# Building a Nanobody Interface Around a Surface Tryptophan

A tryptophan on the edge of a binding site is a generous foothold. It offers a broad, mostly nonpolar surface, yet its ring can also hydrogen-bond. The target here, a DUF4258 domain-containing protein from Actinomycetota, presents one in the middle of the site studied. The binder is a nanobody, a single antibody domain that reaches its target mainly through three loops, CDR1, CDR2 and CDR3.

Target sequence: MESEPIILDSAHRHGVTDAAMLHALRYPVRHFVQDDAMTMFIGPDETGILVEVGVIEWHGVIAIAHAMRPARSKYLR

Starting nanobody sequence: QVQLVESGGGLVQAGGSLRLSCAASGSDSKIEAGGWYRQAPGKQRELVAAIIGDAYIKYADSVKGRFTLSRDNAKNTVYLQMNSLKPEDTAVYYCNVYAGRFYWGQGTQVTVSS

Predicted structure:
Amino acid sequence: MESEPIILDSAHRHGVTDAAMLHALRYPVRHFVQDDAMTMFIGPDETGILVEVGVIEWHGVIAIAHAMRPARSKYLR
Amino acid sequence: QVQLVESGGGLVQAGGSLRLSCAASGSDSKIEAGGWYRQAPGKQRELVAAIIGDAYIKYADSVKGRFTLSRDNAKNTVYLQMNSLKPEDTAVYYCNVYAGRFYWGQGTQVTVSS
């Protein structure tokens, strides 16, 4: 089975649920590299609202370090 | 800005022990992931041990059973307890932490004599 990402405390700062983060990562509509080696994924939550989810990778382990719902408009084009 | 202070390195005989510390300070300095890397002369920097979140810890195969990584959230510090040291552990040890972004320490020399 695929391993789930570790969700860091910083990912909860804006109140996004774990389920919304994981749904957005399962069905991403875009991704891009952010300044400090964070990869930003944009994808819908379970209700179809776009969420931004920031992911870091540390030695083969994936961690969610940022999430915001709805995703900020600057990341949508 | 986050500032890292590394300490605990030095000279030790084979079979001995050292404890490295990496303390983070500054605004928004909470460590959420951290670890230690080492680099011996002429070699690539390699992971020694890393902790991410509360409980996920990964060790290099060469140090398992001898080194223990821990952190003290109240002191915002990551520790590496190094036991049963061997000459091949000789290297500069660098802490690397995630606290909103990645930070590297300045490095501390560990020298293990036979």
């Amino acid at each position: 089975m695929e391993s789930e990402p570790i969700i860091l405390d910083s990912a909860h700062r804006h109140g996004v649920t774990d389920a919304a983060m994981l749904h957005a990562l399962r069905y991403p509509v875009r991704h891009f590299v952010q300044d400090d080696a964070m990869t930003m994924f944009i994808g819908p939550d379970e209700t179809g609202i776009l969420v931004e989810v920031g992911v870091i990778e540390w030695h083969g382990v994936i961690a969610i370090a940022h999430a915001m719902r709805p995703a900020r408009s600057k990341y949508l084009r | 800005q986050v500032q890292l202070v590394e300490s605990g390195g030095g000279l030790v005989q084979a079979g001995g022990s050292l404890r490295l510390s990496c303390a983070a300070s500054g605004s928004d300095s909470k460590i959420e992931a951290g670890g230690w890397y080492r680099q011996a002369p002429g070699k690539q920097r390699e992971l020694v041990a890393a902790i991410i979140g509360d409980a996920y810890i990964k060790y290099a195969d060469s140090v398992k059973g001898r080194f223990t990584l821990s952190r003290d959230n109240a002191k915002n510090t990551v520790y590496l307890q190094m036991n049963s040291l061997k000459p091949e552990d000789t290297a500069v040890y660098y802490c690397n932490v995630y606290a909103g972004r990645f930070y590297w320490g300045q490095g501390t020399q560990v020298t293990v004599s036979s």

Residues are numbered sequentially along each chain. The structures and binding outcomes described here were all computed; none was measured.

The tryptophan is W58 of the target. In the starting model, the binder's A33, A50, I52, N96 and F102 all lay against it. Around it the target offered nonpolar residues (I6, L8, I56, V61, A63, A65), the histidine H59, and a more polar edge with D9, S10 and D36. The binder's E32 and K30 faced D9 and S10, while its R101 paired with D36. Each variant below was compared with the parent sequence, the best design up to that point.

## D28→N

D28 sits in CDR1, and in the starting model it had no lasting contact with the target. The swap kept the side chain's size and polarity but removed its negative charge.

The variant was expected to bind about as well as the parent sequence, which kept D28. N28 made no lasting contact either. I52 gained a contact with the target's I6, but the likely reason for the flat result is simply that position 28 lies outside the interface.

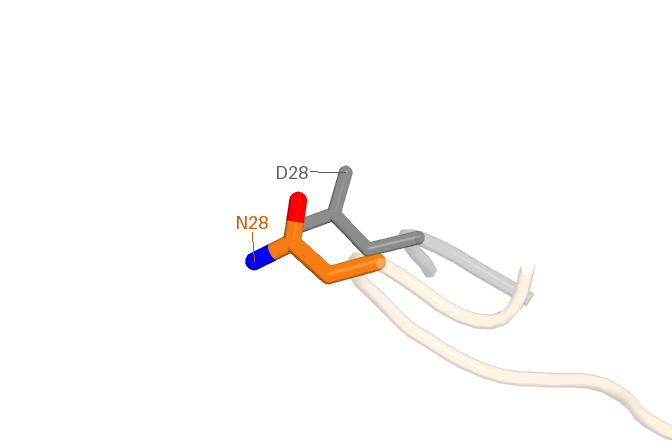
D28→N in close-up, with the old side chain gray and the new one orange; target residues are drawn in blue in these views, but none lies close enough to appear here. The close-ups each come from a single predicted structure, whose polar contacts are dashed; the description keeps to bonds found in a majority of the models.

## G35→P + N96→Y + Y98→N

This variant changed CDR1 and CDR3 together. G35 came only lightly near the target's W58, N96 lay against W58, and Y98 covered L8, I56 and A65. The swaps put a rigid proline at 35 and in effect moved the tyrosine from 98 to 96.

It was expected to be a far weaker binder, so the parent sequence was unchanged. The model could not place any of the three new side chains with confidence. Losing the aromatic ring at 98 may have hurt, but with three swaps made at once the blame cannot be divided.

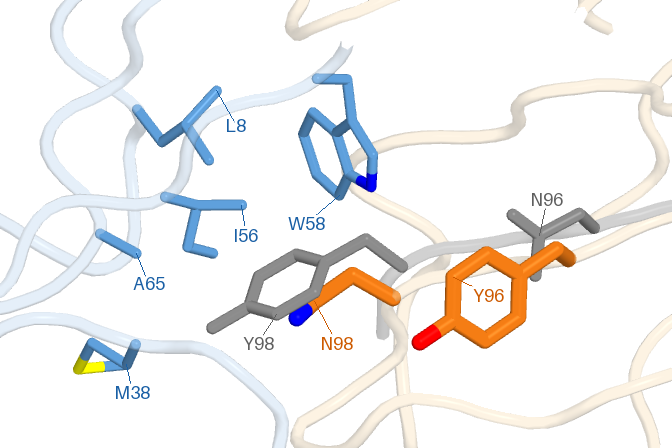
N96→Y and Y98→N beside the target's L8, M38, I56, W58 and A65.

## N96→S

Here N96 was changed alone. In the parent sequence its side chain rested against the target's W58; serine is also polar, but smaller.

No real change in binding was expected, and N96 stayed in the parent sequence. S96 only grazed W58. The inference is that the asparagine's contact with the tryptophan contributed little.

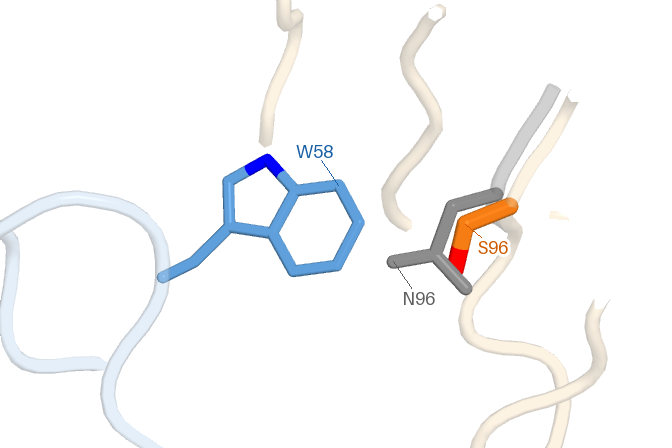
N96→S beside the target's W58.

## E32→S

E32, in CDR1, was one of the busiest residues in the interface. Its side chain lay against the target's L8 and S10, and hydrogen-bonded to the backbone of D9 and S10 and to the S10 side chain. Serine is polar too, but shorter and uncharged.

The parent sequence kept E32, since the serine variant was expected to be a weaker binder. S32 still touched L8, but the hydrogen bonds to D9 and S10 were gone. The binder's Y37 gained a hydrogen bond to W58, while Y98 let go of L8. Serine was probably too short to replace what glutamate had been doing.

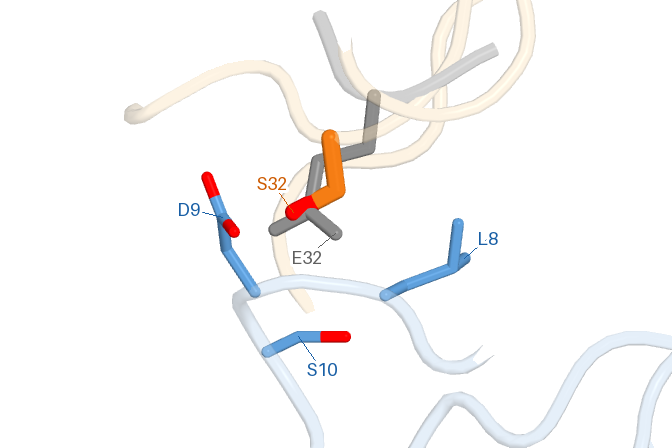
E32→S beside the target's L8, D9 and S10.

## Y98→A

Y98, in CDR3, lay across the target's L8, I56 and A65. Alanine removes the whole ring and leaves a single methyl group.

Binding was expected to be far weaker, and Y98 was retained. The model gave no reliable position for A98. The likely cause is the loss of a large side chain from a nonpolar part of the target.

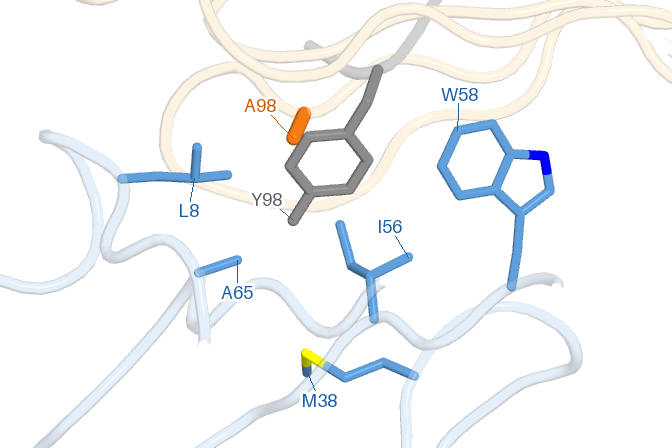
Y98→A beside the target's L8, M38, I56, W58 and A65.

## G34→E + G35→W + I52→L

Two neighboring glycines in CDR1, each only lightly near the target's W58, were given large side chains, one charged and one aromatic. In CDR2, I52 had lain against W58, V61 and A63; leucine is a nonpolar side chain of the same size but a different shape.

This combination was expected to be a weaker binder than the parent sequence, which stayed as it was. None of the three new side chains was placed with confidence. Added bulk where the glycines had been may have crowded the tryptophan, but the trial cannot separate that from the change at 52.

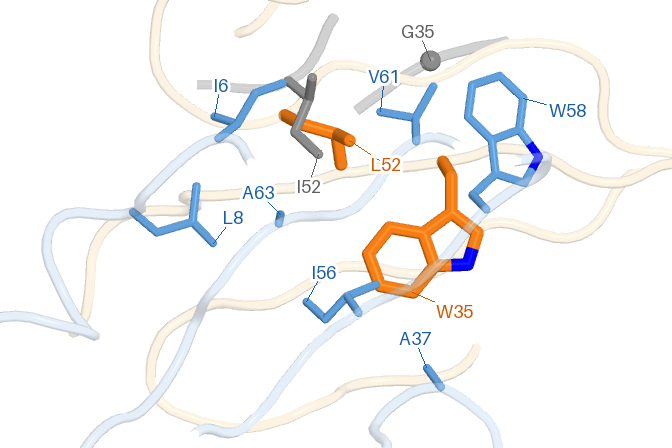
G35→W and I52→L beside the target's I6, L8, A37, I56, W58, V61 and A63.

## Y98→N

This swap had appeared earlier as one of three; now it was made alone. Y98 still covered L8, I56 and A65 on the target, and asparagine would put a small polar group there.

The variant was again expected to be a weaker binder, though not by the large margin of the triple change, and the parent sequence kept its tyrosine. N98 had no dependable position in the model. A small polar side chain is a poor match for these nonpolar neighbors, which probably explains the loss.

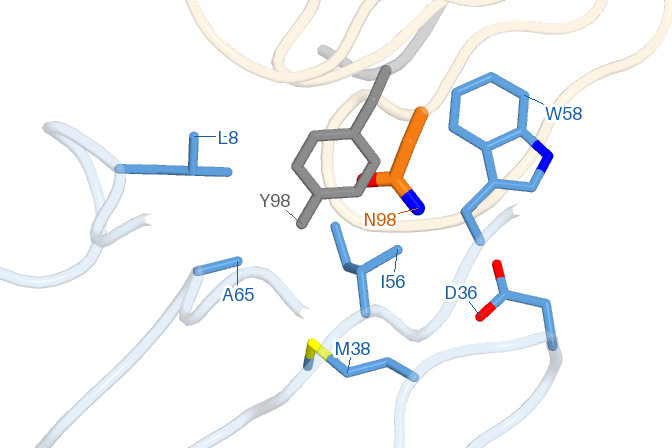
Y98→N beside the target's L8, D36, M38, I56, W58 and A65.

## Y98→W

The next swap at this position went from tyrosine, with its contacts to L8, I56 and A65, to tryptophan, the largest aromatic side chain.

A stronger binder was expected, and W98 was carried forward in a new parent sequence. W98 lay against the target's M38, I56 and A65, exchanging L8 for M38. The backbone of I51 also gained a hydrogen bond to W58, while F102 lost its contact with I56. A larger aromatic surface against nonpolar residues is the likeliest source of the gain.

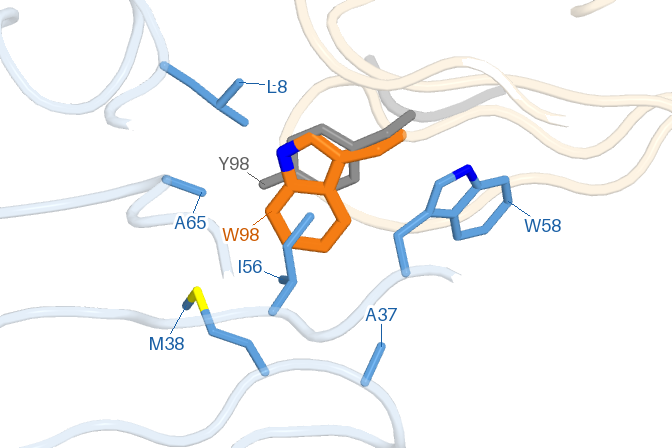
Y98→W beside the target's L8, A37, M38, I56, W58 and A65.

## W98→F

Phenylalanine was then tried in place of the new W98, which touched M38, I56 and A65. It is aromatic and nonpolar, but smaller.

The parent sequence kept W98, as the phenylalanine variant was expected to be a weaker binder. F98 touched the same three residues and L8 as well, so the list of neighbors does not account for the result. The I51 backbone hydrogen bond to W58 disappeared. One possible reason is that the smaller ring covers less of the surface.

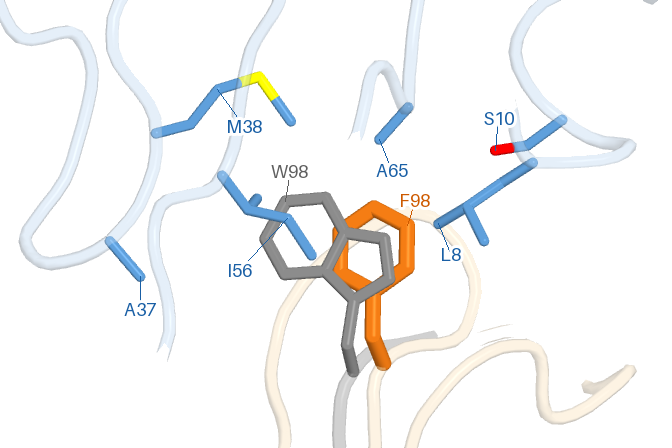
W98→F beside the target's L8, S10, A37, M38, I56 and A65.

## Y56→W

Y56, in CDR2, lay against the target's V61. The swap again replaced tyrosine with the bulkier tryptophan, this time on the other side of the interface.

It was expected to bind more strongly, and W56 joined W98 in the parent sequence. W56 reached both I6 and V61, I52 also came to rest on I6, and N96 gained a hydrogen bond to W58. The I51 backbone hydrogen bond to W58 was absent. Wider nonpolar coverage around I6 and V61 probably outweighed that loss.

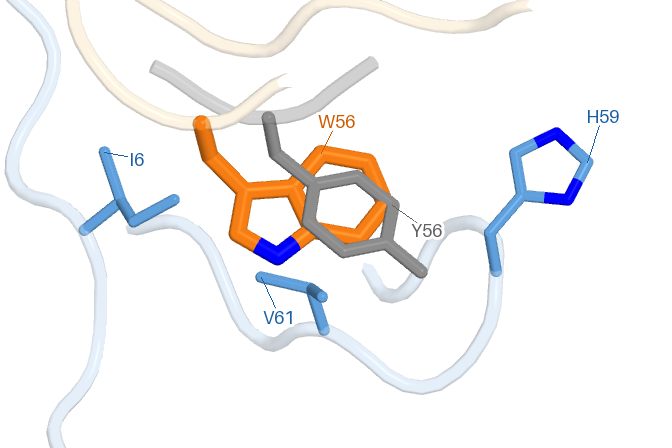
Y56→W beside the target's I6, H59 and V61.

## E32→N

E32 was tested again in the improved parent sequence. It still touched L8 and S10 and hydrogen-bonded to S10 and to the backbone of D9 and S10, despite sitting close to D9, which carries the same negative charge. Asparagine removes the charge but is one carbon shorter.

The variant was expected to be a far weaker binder, and E32 stayed. N32 kept its contact with L8 and a hydrogen bond to the backbone of S10, but nothing to D9. N96 lost both its contact with W58 and its hydrogen bond to it. As with serine, the shorter side chain probably could not sustain glutamate's full set of hydrogen bonds.

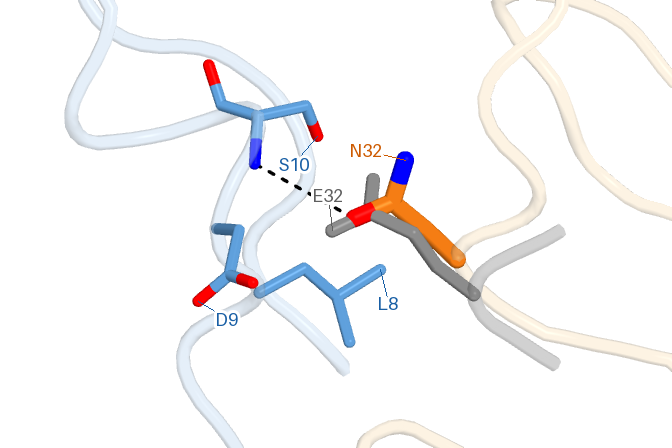
E32→N beside the target's L8, D9 and S10.

## I52→L + G53→A + A55→V

Three CDR2 residues changed together. I52 lay against the target's I6, W58 and V61, G53 passed close to L8, and A55 had no lasting contact. All three new side chains were nonpolar, and two were larger than those they replaced.

This variant was expected to be a stronger binder, so all three swaps entered the parent sequence. L52 kept its contacts and added A63, V55 reached I6, and A53 remained only near L8. W56 moved off I6 and onto W58 and H59, keeping V61. The I51 backbone hydrogen bond to W58 returned, while N96 lost its own and A50 let go of W58. Better nonpolar coverage is a plausible reason, but no single swap can claim the gain.

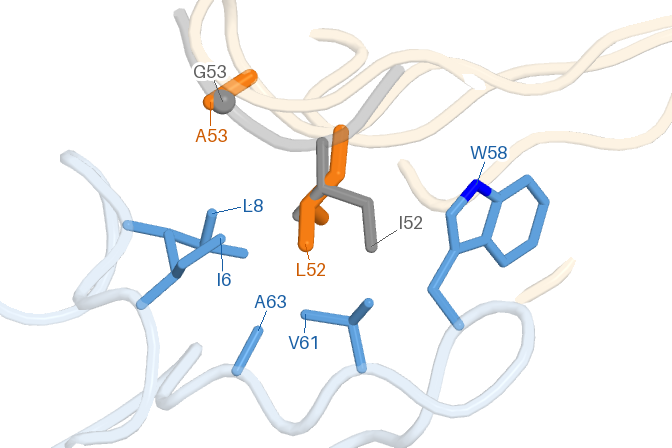
I52→L and G53→A beside the target's I6, L8, W58, V61 and A63.

## S29→H + E32→D + W98→F

S29 had no lasting contact. E32 held its usual place at L8, D9 and S10, and W98 lay against M38, I56 and A65. The swaps added a ring at 29, shortened the acid at 32 and shrank the aromatic at 98.

The combination was expected to be a weaker binder, and the parent sequence did not change. H29 hydrogen-bonded to the target's R13, and F98 kept all three of W98's neighbors. D32 touched L8 and hydrogen-bonded to S10, but lost its hydrogen bonds to the backbone. L52 shifted from I6 and A63 toward L8. The shorter acid may have contributed, though F98 had already looked worse in an earlier parent sequence.

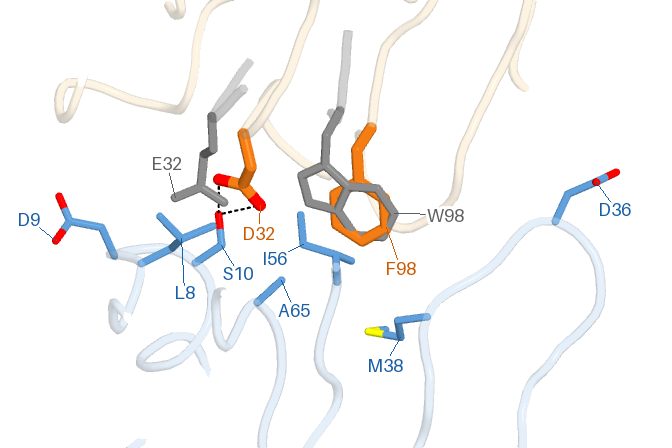
E32→D and W98→F beside the target's L8, D9, S10, D36, M38, I56 and A65.

## A50→V + N96→F + G100→L

This variant added nonpolar bulk at three places. A50, in CDR2, rested on the target's H59; N96, in CDR3, rested on W58; and G100, also in CDR3, came only lightly near D36.

Binding was expected to be far weaker, and none of the swaps was kept. F96 did lie against W58, and L100 touched R13, but V50 left H59 for a light brush with W58. W56 lost W58 and H59 and returned to I6, and the I51 backbone hydrogen bond vanished. A salt bridge between K30 and D9 appeared without rescuing the prediction. The added bulk may have displaced better contacts, though which swap did so is unknown.

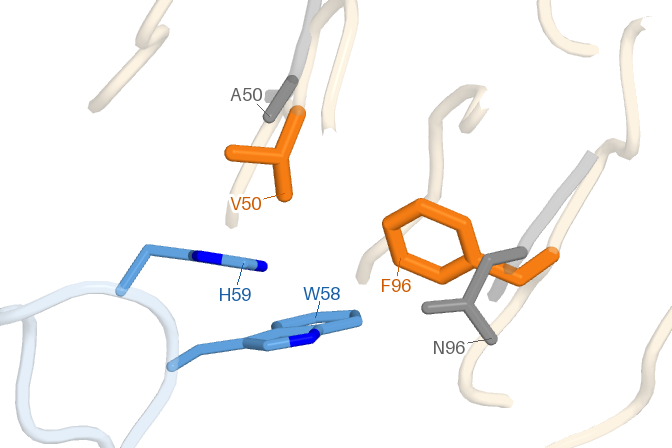
A50→V and N96→F beside the target's W58 and H59.

## W98→F, alone

The phenylalanine swap was now made by itself in the current parent sequence, where W98 lay against M38, I56 and A65.

Once more it was expected to be a weaker binder, and W98 remained. F98 touched the same three residues, so the contacts do not explain the difference. The smaller ring remains a reasonable suspect.

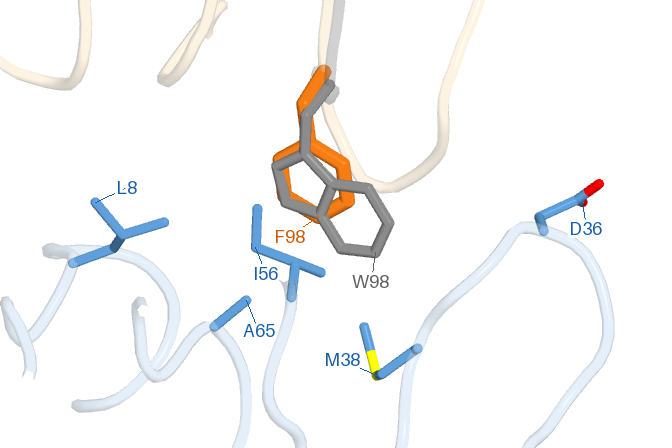
W98→F beside the target's L8, D36, M38, I56 and A65.

## G34→N + G100→A + R101→P

G34 sat lightly near W58, while G100 and R101 both came near the target's D36 without firm contact. The swaps gave 34 a polar side chain, 100 a methyl group, and 101 a rigid, uncharged proline.

The parent sequence held, because this variant was expected to be a weaker binder. N34 still only skimmed W58, and positions 100 and 101 no longer had lasting contact. A50 moved from H59 to W58, E32 shifted from S10 toward D9, and the I51 backbone hydrogen bond was lost. K30 formed its salt bridge with D9 again. Removing a positive charge near D36 may have cost something, but the three effects cannot be separated.

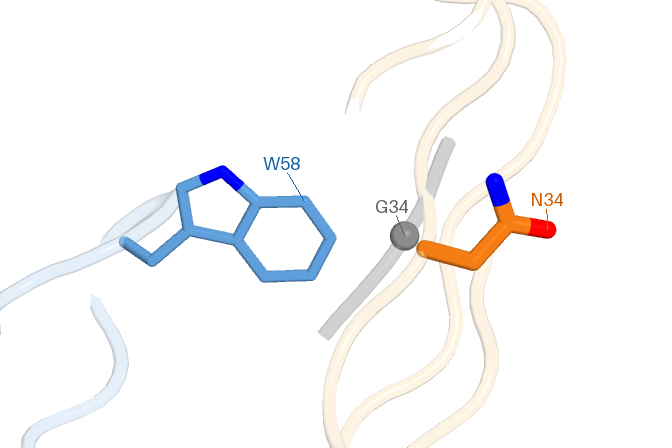
G34→N beside the target's W58.

## G34→Y + L52→I + F102→V

G34 was again close to W58. L52 lay against I6, W58, V61 and A63, and F102 covered A37, I56 and W58. The swaps added a ring at 34, restored isoleucine at 52 and replaced the ring at 102 with a small branched side chain.

A far weaker binder was expected, leaving the parent sequence intact. The backbone of Y34 hydrogen-bonded to W58, I52 lost A63, and V102 kept only a glancing approach to W58. W98 gained W58, W56 lost it, and the I51 backbone hydrogen bond went too. K30 contacted D9 and formed a salt bridge with it. Losing the ring at 102 is a likely contributor, but not a proven one.

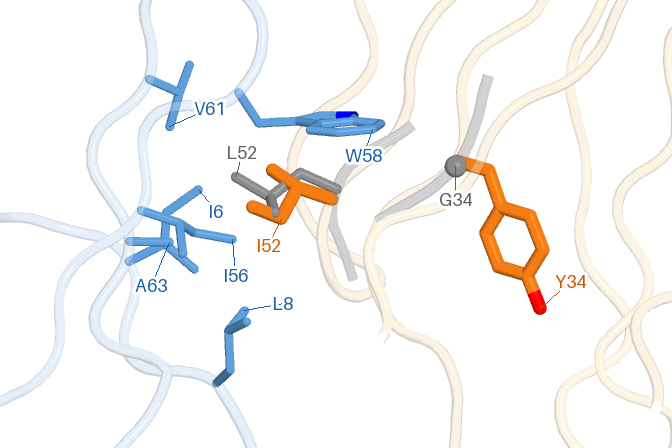
G34→Y and L52→I beside the target's I6, L8, I56, W58, V61 and A63.

## The resulting design

The best design overall was the variant that introduced L52, A53 and V55 on top of W98 and W56. It is expected to be a far stronger binder than the starting nanobody, although its modelled interface is only moderately confident.

Final nanobody sequence: QVQLVESGGGLVQAGGSLRLSCAASGSDSKIEAGGWYRQAPGKQRELVAAILADVWIKYADSVKGRFTLSRDNAKNTVYLQMNSLKPEDTAVYYCNVWAGRFYWGQGTQVTVSS

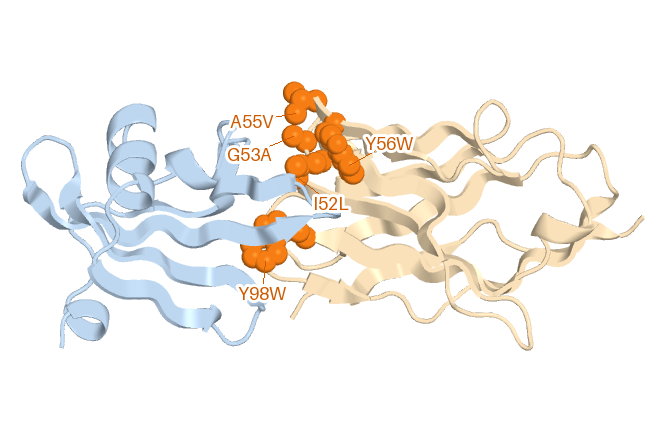
The whole final complex, with the target in pale blue, the binder in pale orange, and the side chains that differ from the start as orange spheres.

## What this target wants from a binder

The predictions favor broad nonpolar and aromatic coverage centered on the target's W58, anchored at one edge by a well-placed acid. Position 98 gives the clearest lesson. It faces I56, A65 and M38, and tryptophan was preferred there over tyrosine and phenylalanine, while alanine and asparagine both looked worse than tyrosine. Position 56 also favored tryptophan over tyrosine, near V61.

In CDR2, the set of leucine at 52, alanine at 53 and valine at 55 is favored as a group beside I6, V61 and A63; their separate values are unknown. Position 32 is best left as glutamate. Serine and asparagine were each predicted to be worse, and aspartate appeared only in a weaker combination. Its hydrogen bonds to D9 and S10 seem to matter more than its closeness to another negative charge.

Other positions call for restraint. Serine at 96 and asparagine at 28 changed little, so neither position looks like a promising place to gain affinity. Every variant that altered G34 or G35, enlarged A50, or replaced F102 was predicted to be weaker, but always alongside other swaps, so keeping the original residues is a cautious choice rather than a proven rule.

Finally, a new contact is not always a gain. The K30 salt bridge with D9 appeared in three variants that were all expected to bind less well than their parent. The predictions favor protecting the nonpolar center and the glutamate at its edge before pursuing extra charge pairs or bulk.